# Side-chain swaps in an antibody Fv against BolA

Target, the cell division protein BolA from Gammaproteobacteria: METNQVETLLKDALSLDEIIVKANGSHYEVIAVGTCFDGLRRLKREQLIYGPLMDTIKDGTIHAVSIRAFTPDEWQKERKFILPQ

Starting Fv: VH: EVQLVESGGGLVQPGGSLRLSCAASGFTFSLKTMSWVRQAPGKGLEWVSLILYNGEAYYADSVKGRFIISRDNSKNTLYLQMNSLRAEDTAVYYCARVGAYGAMNVWGQGTTVTVSS VL: DIQLTQSPSFLSASVGDRVTITCRASQGIGKRLAWYQQKPGKAPKLLIYGASNLQSGVPSRFSGSGSGTEFKLTISSLQPEDFATYYCQQSKSASSITFGQGTRLEIK

Here is the predicted structure of the unmutated complex.
Amino acid sequence: METNQVETLLKDALSLDEIIVKANGSHYEVIAVGTCFDGLRRLKREQLIYGPLMDTIKDGTIHAVSIRAFTPDEWQKERKFILPQ
Amino acid sequence: EVQLVESGGGLVQPGGSLRLSCAASGFTFSLKTMSWVRQAPGKGLEWVSLILYNGEAYYADSVKGRFIISRDNSKNTLYLQMNSLRAEDTAVYYCARVGAYGAMNVWGQGTTVTVSS
Amino acid sequence: DIQLTQSPSFLSASVGDRVTITCRASQGIGKRLAWYQQKPGKAPKLLIYGASNLQSGVPSRFSGSGSGTEFKLTISSLQPEDFATYYCQQSKSASSITFGQGTRLEIK
């Protein structure tokens, strides 16, 4: 599955501000930024992202997903430590 | 082709009920956040309700407790159950698909609800 | 509740003019602002999302700018088909969605 297809799917499903998806084989790293994460613990944020991907995970197209989910305020503080400058 | 087609509008008396439907096609409905927006005659746009891909629902204060948004992913259909209708609910009701930044990137043609005493 | 106030409420301009419509939010909304065009008897059409991103299929004469509380929609060279009412919309959260009161644009 192309990373841009995953990005579009998640961005639309969760009305995200930013989404970054990287793949290494069938292992995917997702960085997601949106107001939908406000007030949620890490597990609940991960569940929101896993939901749209569940069928793709079940059919084996995606084997592993590493998730980092941020509110826009959190992302403003964290982006410099995560993104290449 | 991405399409949203609303139906179920009509004339109803105050205190009555009406159920609107929105048939979706051309995209994976089960993965999208959906919304209802209304427009009273000669007035601006007013958000009514929103439902996430996972069924979690949100409402404008003006309709909370009277309207129920729902979805049937097996039929690619969004619903709005409107109860205890009032004259101020008279409007064209639009179905919309919600995308990035919460912007509504696809709209139906609208269905007209008239609440007249 | 986040109020959006558009200015002007009414605008008359000539073909070829540069037109700017302003939307002001009562609270900071980051970049979660959209612009819509609506013609009489038709559904709204998304022009701009995320304050400045042009929606696919929208002419490049439309552009958006701003963040926080003040946002602008610009039409760089007005065309006859741009006669419409324009709305801004904020979506700070799934429970906080509002529209501006609208700006009616007439072509001289």

The site on BolA centres on the loop residues S15 and L16 and the strand residue D17. Around them lie the helical residues L9, K11 to L14, T35, Q47, L48, G51 and P52. Antibody residues carry a VH or VL label and are numbered sequentially along each chain.

In the starting model, CDR-H1 meets the helix leading into the loop: VH L31 rests on BolA L9 and P52, VH K32 lies against D12, and VH T33 hydrogen-bonds to the A13 backbone. CDR-H2 sets VH Y53 among hydrophobic residues, CDR-H3 follows the loop, and VL R32 and VL K92 reach T35.

All structures and changes in binding described here are computed, and none has been measured. Each candidate is compared with the template, meaning the best design so far.

## 1. VH G102A

VH G102A is predicted to be deleterious, so the starting Fv remains the template. This CDR-H3 glycine only grazes BolA S15, and the alanine candidate cannot be placed with confidence. The loop may need glycine's backbone freedom, or it may lack room for a methyl group.

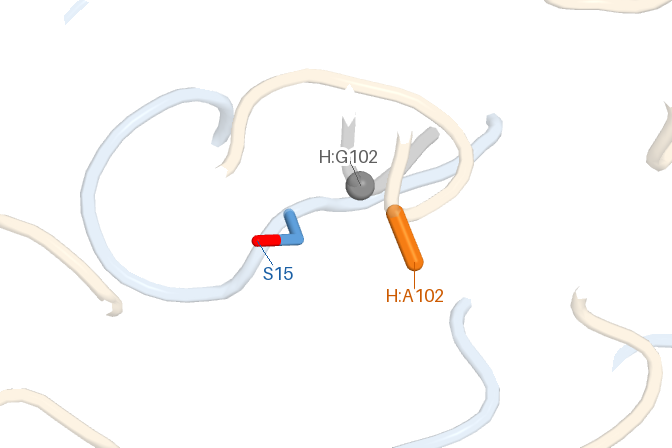
VH G102A beside BolA S15, with the old side chain in gray, the new one in orange and target residues in blue. Throughout, dashed lines are the polar contacts of just the one model drawn; the text follows the consensus of the predictions, so the two can differ.

## 2. VH A100Q

VH A100Q is expected to enhance affinity and enters the template. The alanine in CDR-H3 lies against BolA K11. Glutamine keeps that contact and adds a hydrogen bond to the D17 backbone. Its length and terminal amide plausibly let it reach a polar group that a methyl cannot use.

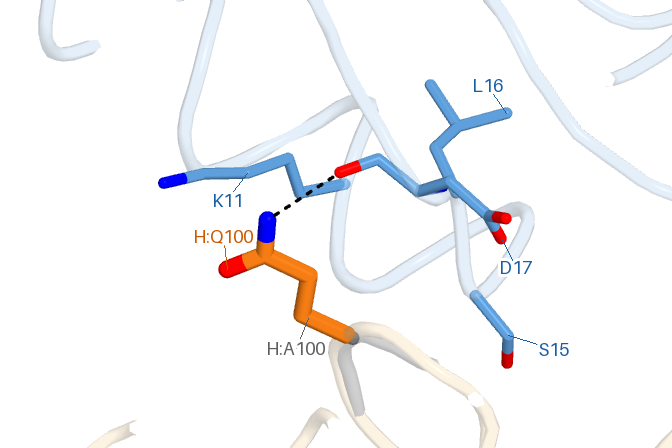
VH A100Q with BolA K11, S15, L16 and D17.

## 3. VH N105D

The prediction for VH N105D is strongly deleterious, and the swap is dropped. This CDR-H3 asparagine has no persistent contact with BolA, and the aspartate candidate has no reliable pose, so contacts do not explain the result. A new negative charge might be unwelcome near an acidic site, or might disturb the loop.

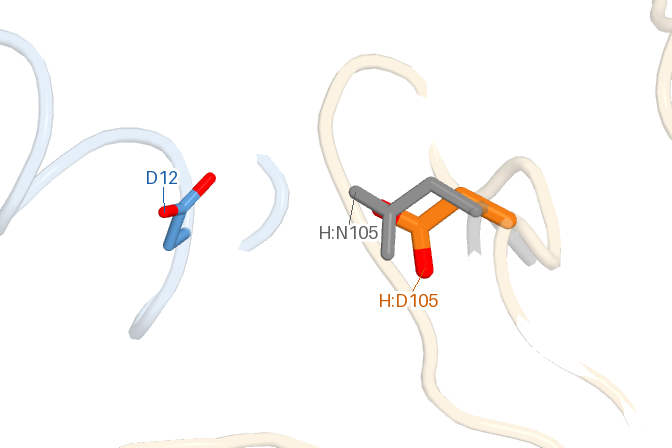
VH N105D with BolA D12.

## 4. VL R32M

VL R32M is expected to reduce affinity sharply, and arginine stays. From CDR-L1, VL R32 forms a salt bridge with BolA D17, hydrogen-bonds to the S15 backbone and presses against D17 and T35. The methionine candidate yields no trustworthy pose. Methionine is long and flexible too, but it lacks the charge and hydrogen-bond donors that probably secure this spot.

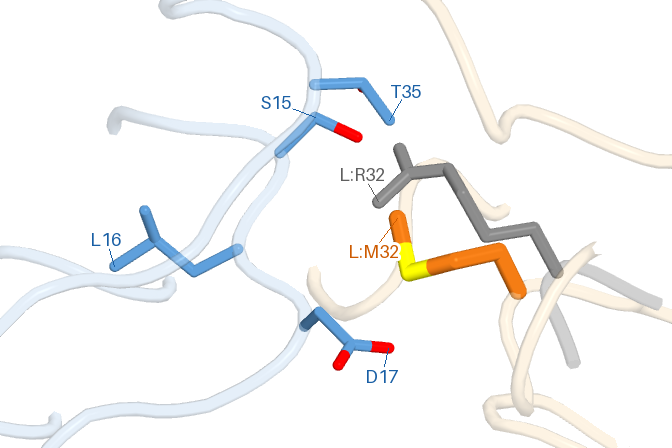
VL R32M with BolA S15, L16, D17 and T35.

## 5. VH Y53W

VH Y53W is predicted to be highly deleterious, leaving the template unchanged. The tyrosine nestles against BolA A13, L14, L48, G51 and P52 and hydrogen-bonds to the L48 backbone. With tryptophan, the model settles on no dependable arrangement. The larger indole may fit this surface poorly, and it has no equivalent of the hydroxyl at tyrosine's tip.

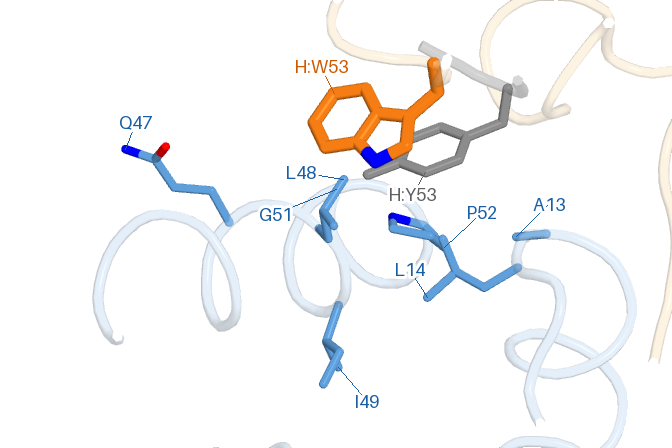
VH Y53W with BolA A13, L14, Q47, L48, I49, G51 and P52.

## 6. VH L52I

A beneficial effect is predicted for VH L52I, which joins VH A100Q in the template. The CDR-H2 leucine makes no lasting target contact, and isoleucine merely brushes BolA A13. Next door, VH Y53 stops packing against L48 but keeps its hydrogen bond there. These changes hardly account for the gain; perhaps the β-branched side chain steadies the loop.

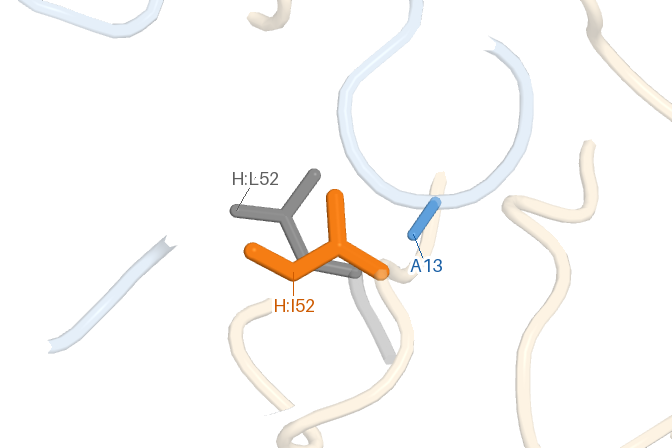
VH L52I beside BolA A13.

## 7. VL K92R

VL K92R is expected to enhance affinity and is carried forward. Both residues at this CDR-L3 position hydrogen-bond to BolA T35 through their own backbone, and both are positively charged. Since the contact is unchanged, the source of the gain is unclear.

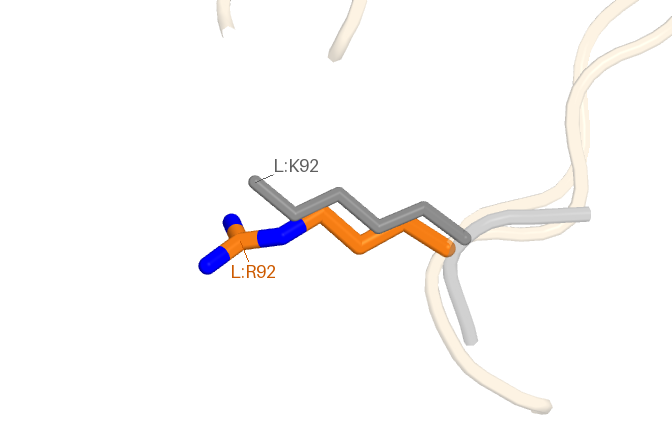
VL K92R, with no target residue close enough to be drawn.

## 8. VH Y53E

VH Y53E is expected to reduce affinity greatly and is set aside. In the template, tyrosine covers BolA A13, L14, G51 and P52 and bonds to the L48 backbone. The glutamate candidate has no convincing pose. A carboxylate would be costly to bury on this nonpolar patch and cannot normally donate a hydrogen bond to a backbone carbonyl.

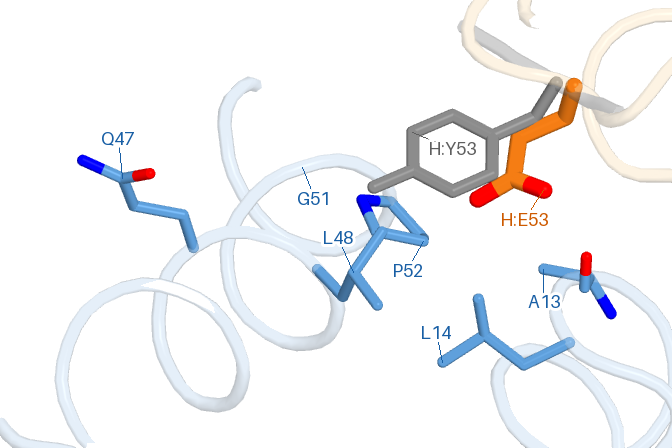
VH Y53E laid onto the template's pose, with BolA A13, L14, Q47, L48, G51 and P52.

## 9. VL S93H

VL S93H is predicted to be neutral, so the template keeps serine. In CDR-L3, serine skims BolA T35, whereas histidine skims D38. Trading one marginal contact for another suggests that this position sits at the rim and contributes little.

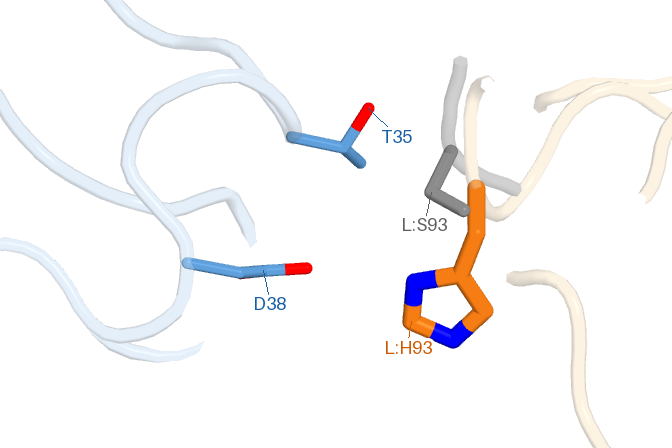
VL S93H with BolA T35 and D38.

## 10. VH Y53F

VH Y53F is predicted to be deleterious and is not kept. Phenylalanine preserves the packing on BolA A13, L14, G51 and P52, but the hydrogen bond to the L48 backbone disappears. The two residues differ only by a hydroxyl, so this comparison points to that bond as a real contributor in the model.

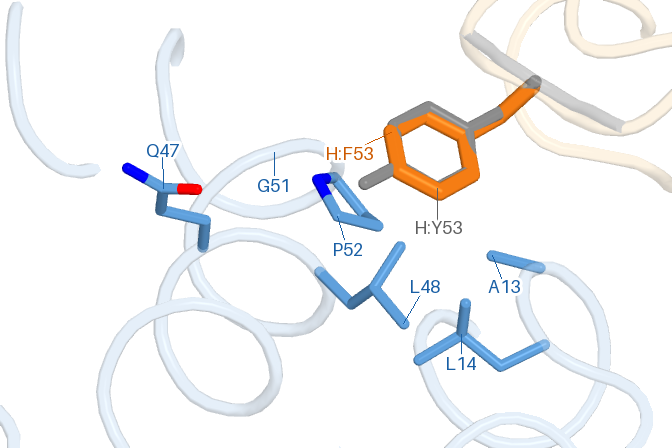
VH Y53F with BolA A13, L14, Q47, L48, G51 and P52.

## 11. VH Y53I

For VH Y53I, affinity is expected to fall steeply, and tyrosine remains. No credible pose emerges to replace the tyrosine's packing and hydrogen bond. Isoleucine is hydrophobic but short and branched. Its much poorer showing than phenylalanine suggests that the patch needs the reach and flat face of a ring.

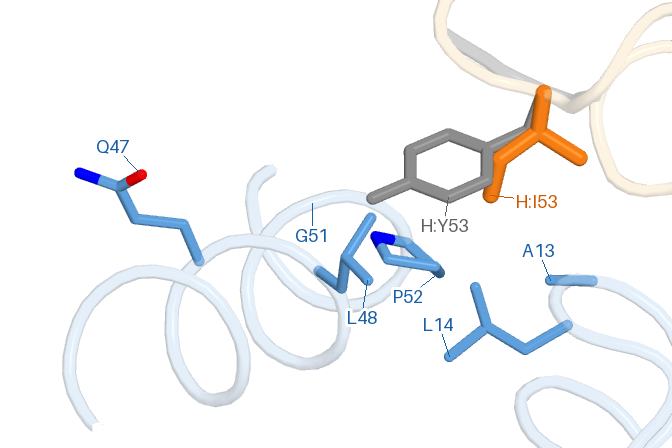
VH Y53I laid onto the template's pose, with BolA A13, L14, Q47, L48, G51 and P52.

## 12. VL R92T

VL R92T is expected to reduce affinity, so arginine is retained. The backbone hydrogen bond to BolA T35 gives way to a faint touch, and VH Y101 also loses its hydrogen bond to the D17 backbone. Lysine and arginine both support these bonds, so a long, basic side chain may help position the Fv indirectly.

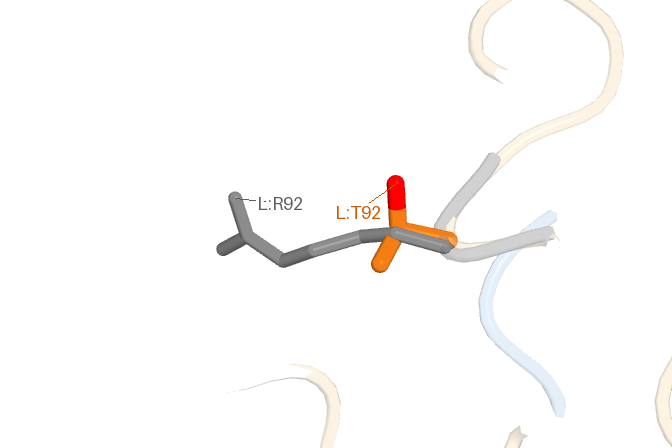
VL R92T, with no target residue near enough to be shown.

## 13. VH G99R

The predicted effect of VH G99R is neutral, and the template stands. This CDR-H3 glycine hydrogen-bonds through its backbone to BolA S15. Arginine loses that bond and makes only glancing contact with D12 and S15. Attraction to the acidic D12 might offset the loss, although no salt bridge appears.

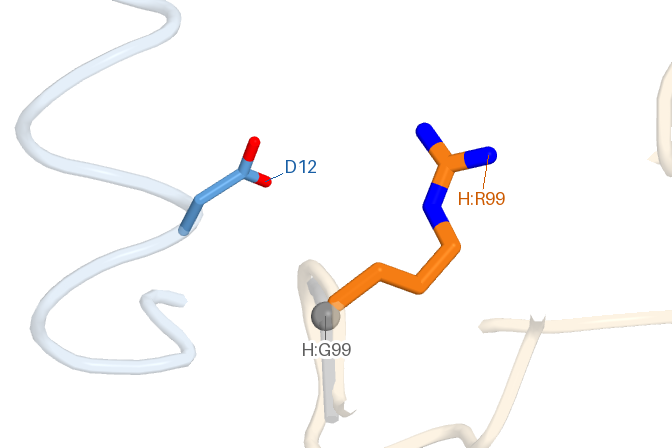
VH G99R with BolA D12.

## 14. VH Y53W

Retried on the current template, VH Y53W is again predicted to be strongly deleterious and is discarded. This time there is a pose to inspect. Tryptophan lies on BolA A13, G51 and P52 but loses the L14 contact and the L48 hydrogen bond. VH Y101 also gives up its bond to the D17 backbone, suggesting that the bulkier ring shifts the wider interface.

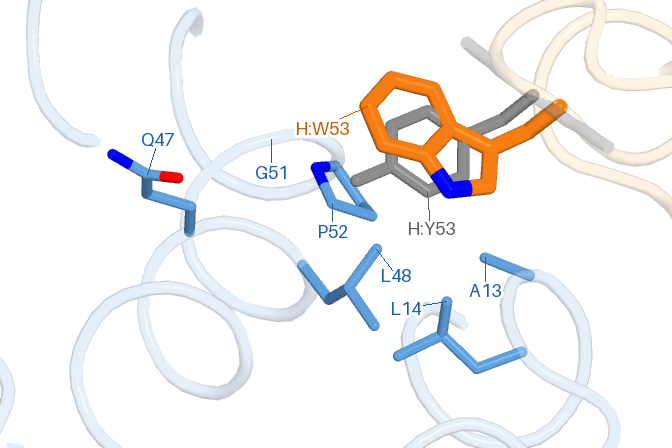
VH Y53W with BolA A13, L14, Q47, L48, G51 and P52.

## 15. VH Y101R

VH Y101R is expected to reduce affinity and is not adopted. The CDR-H3 tyrosine pairs backbone to backbone with BolA L16, hydrogen-bonds to the D17 backbone and leans on D17. Arginine keeps all of this, adding a backbone bond with S15 and a salt bridge with D17. The contacts therefore do not explain the loss. One possibility is charge crowding, since VL R32 already pairs with D17.

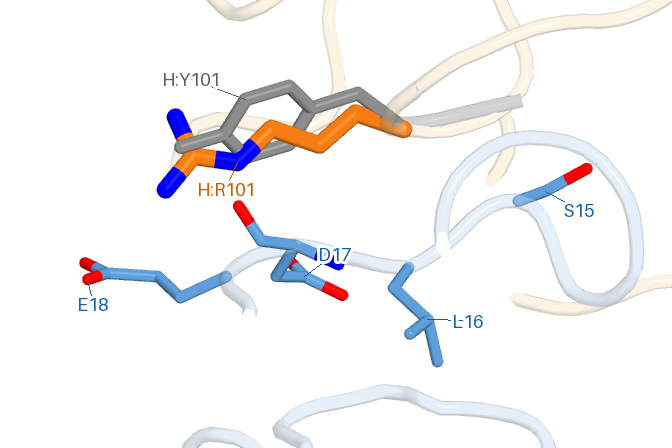
VH Y101R with BolA S15, L16, D17 and E18.

## 16. VL R32F

A large drop in affinity is expected from VL R32F, and the template is unchanged. As with methionine, the candidate cannot be positioned reliably. A phenyl ring offers bulk but can form neither the salt bridge to BolA D17 nor a side-chain hydrogen bond to S15. Both results suggest that arginine's charged tip is what matters.

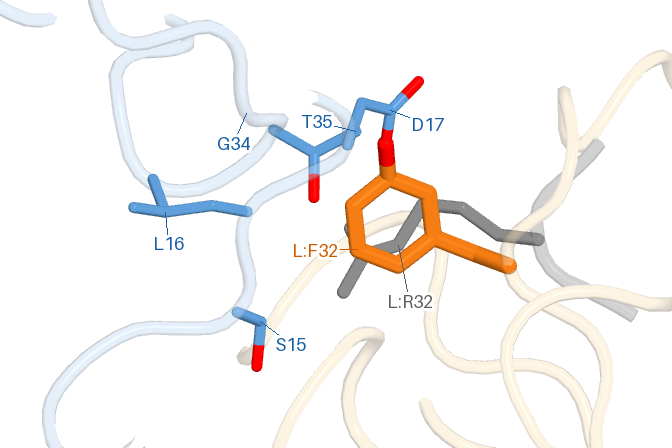
VL R32F with BolA S15, L16, D17, G34 and T35.

## The resulting design

The best design overall carries VH L52I/A100Q and VL K92R. It is predicted to bind far better than the starting Fv, and its modelled interface is moderately confident.

Final Fv: VH: EVQLVESGGGLVQPGGSLRLSCAASGFTFSLKTMSWVRQAPGKGLEWVSLIIYNGEAYYADSVKGRFIISRDNSKNTLYLQMNSLRAEDTAVYYCARVGQYGAMNVWGQGTTVTVSS VL: DIQLTQSPSFLSASVGDRVTITCRASQGIGKRLAWYQQKPGKAPKLLIYGASNLQSGVPSRFSGSGSGTEFKLTISSLQPEDFATYYCQQSRSASSITFGQGTRLEIK

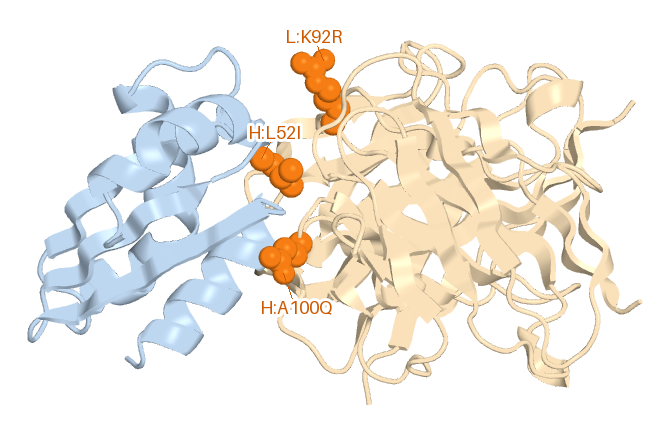
The final complex, with BolA in pale blue, the Fv in pale orange and side chains that differ from the start as orange spheres.

## What BolA wants from a binder

The predictions favor two anchors. One is tyrosine at VH 53, with its ring on BolA A13, L14, G51 and P52 and its hydroxyl directed at the L48 backbone. The other is arginine at VL 32, pairing with BolA D17 and the S15 backbone.

Along the target loop, they favor glutamine at VH 100 to reach the D17 backbone, tyrosine at VH 101 and glycine at VH 102. Isoleucine at VH 52 and arginine at VL 92 are also preferred, for less evident reasons. VH 99 and VL 93 each tolerate the larger residue tried, without predicted gain. The CDR-H1 contacts persist but are untested.

The models argue against nonpolar residues at VL 32, threonine at VL 92 and aspartate at VH 105. At VH 53, they disfavor losing the hydroxyl and, more strongly, a larger ring, a branched chain or an acid. They also caution against a second arginine aimed at BolA D17 from VH 101, where extra contacts come with weaker predicted binding.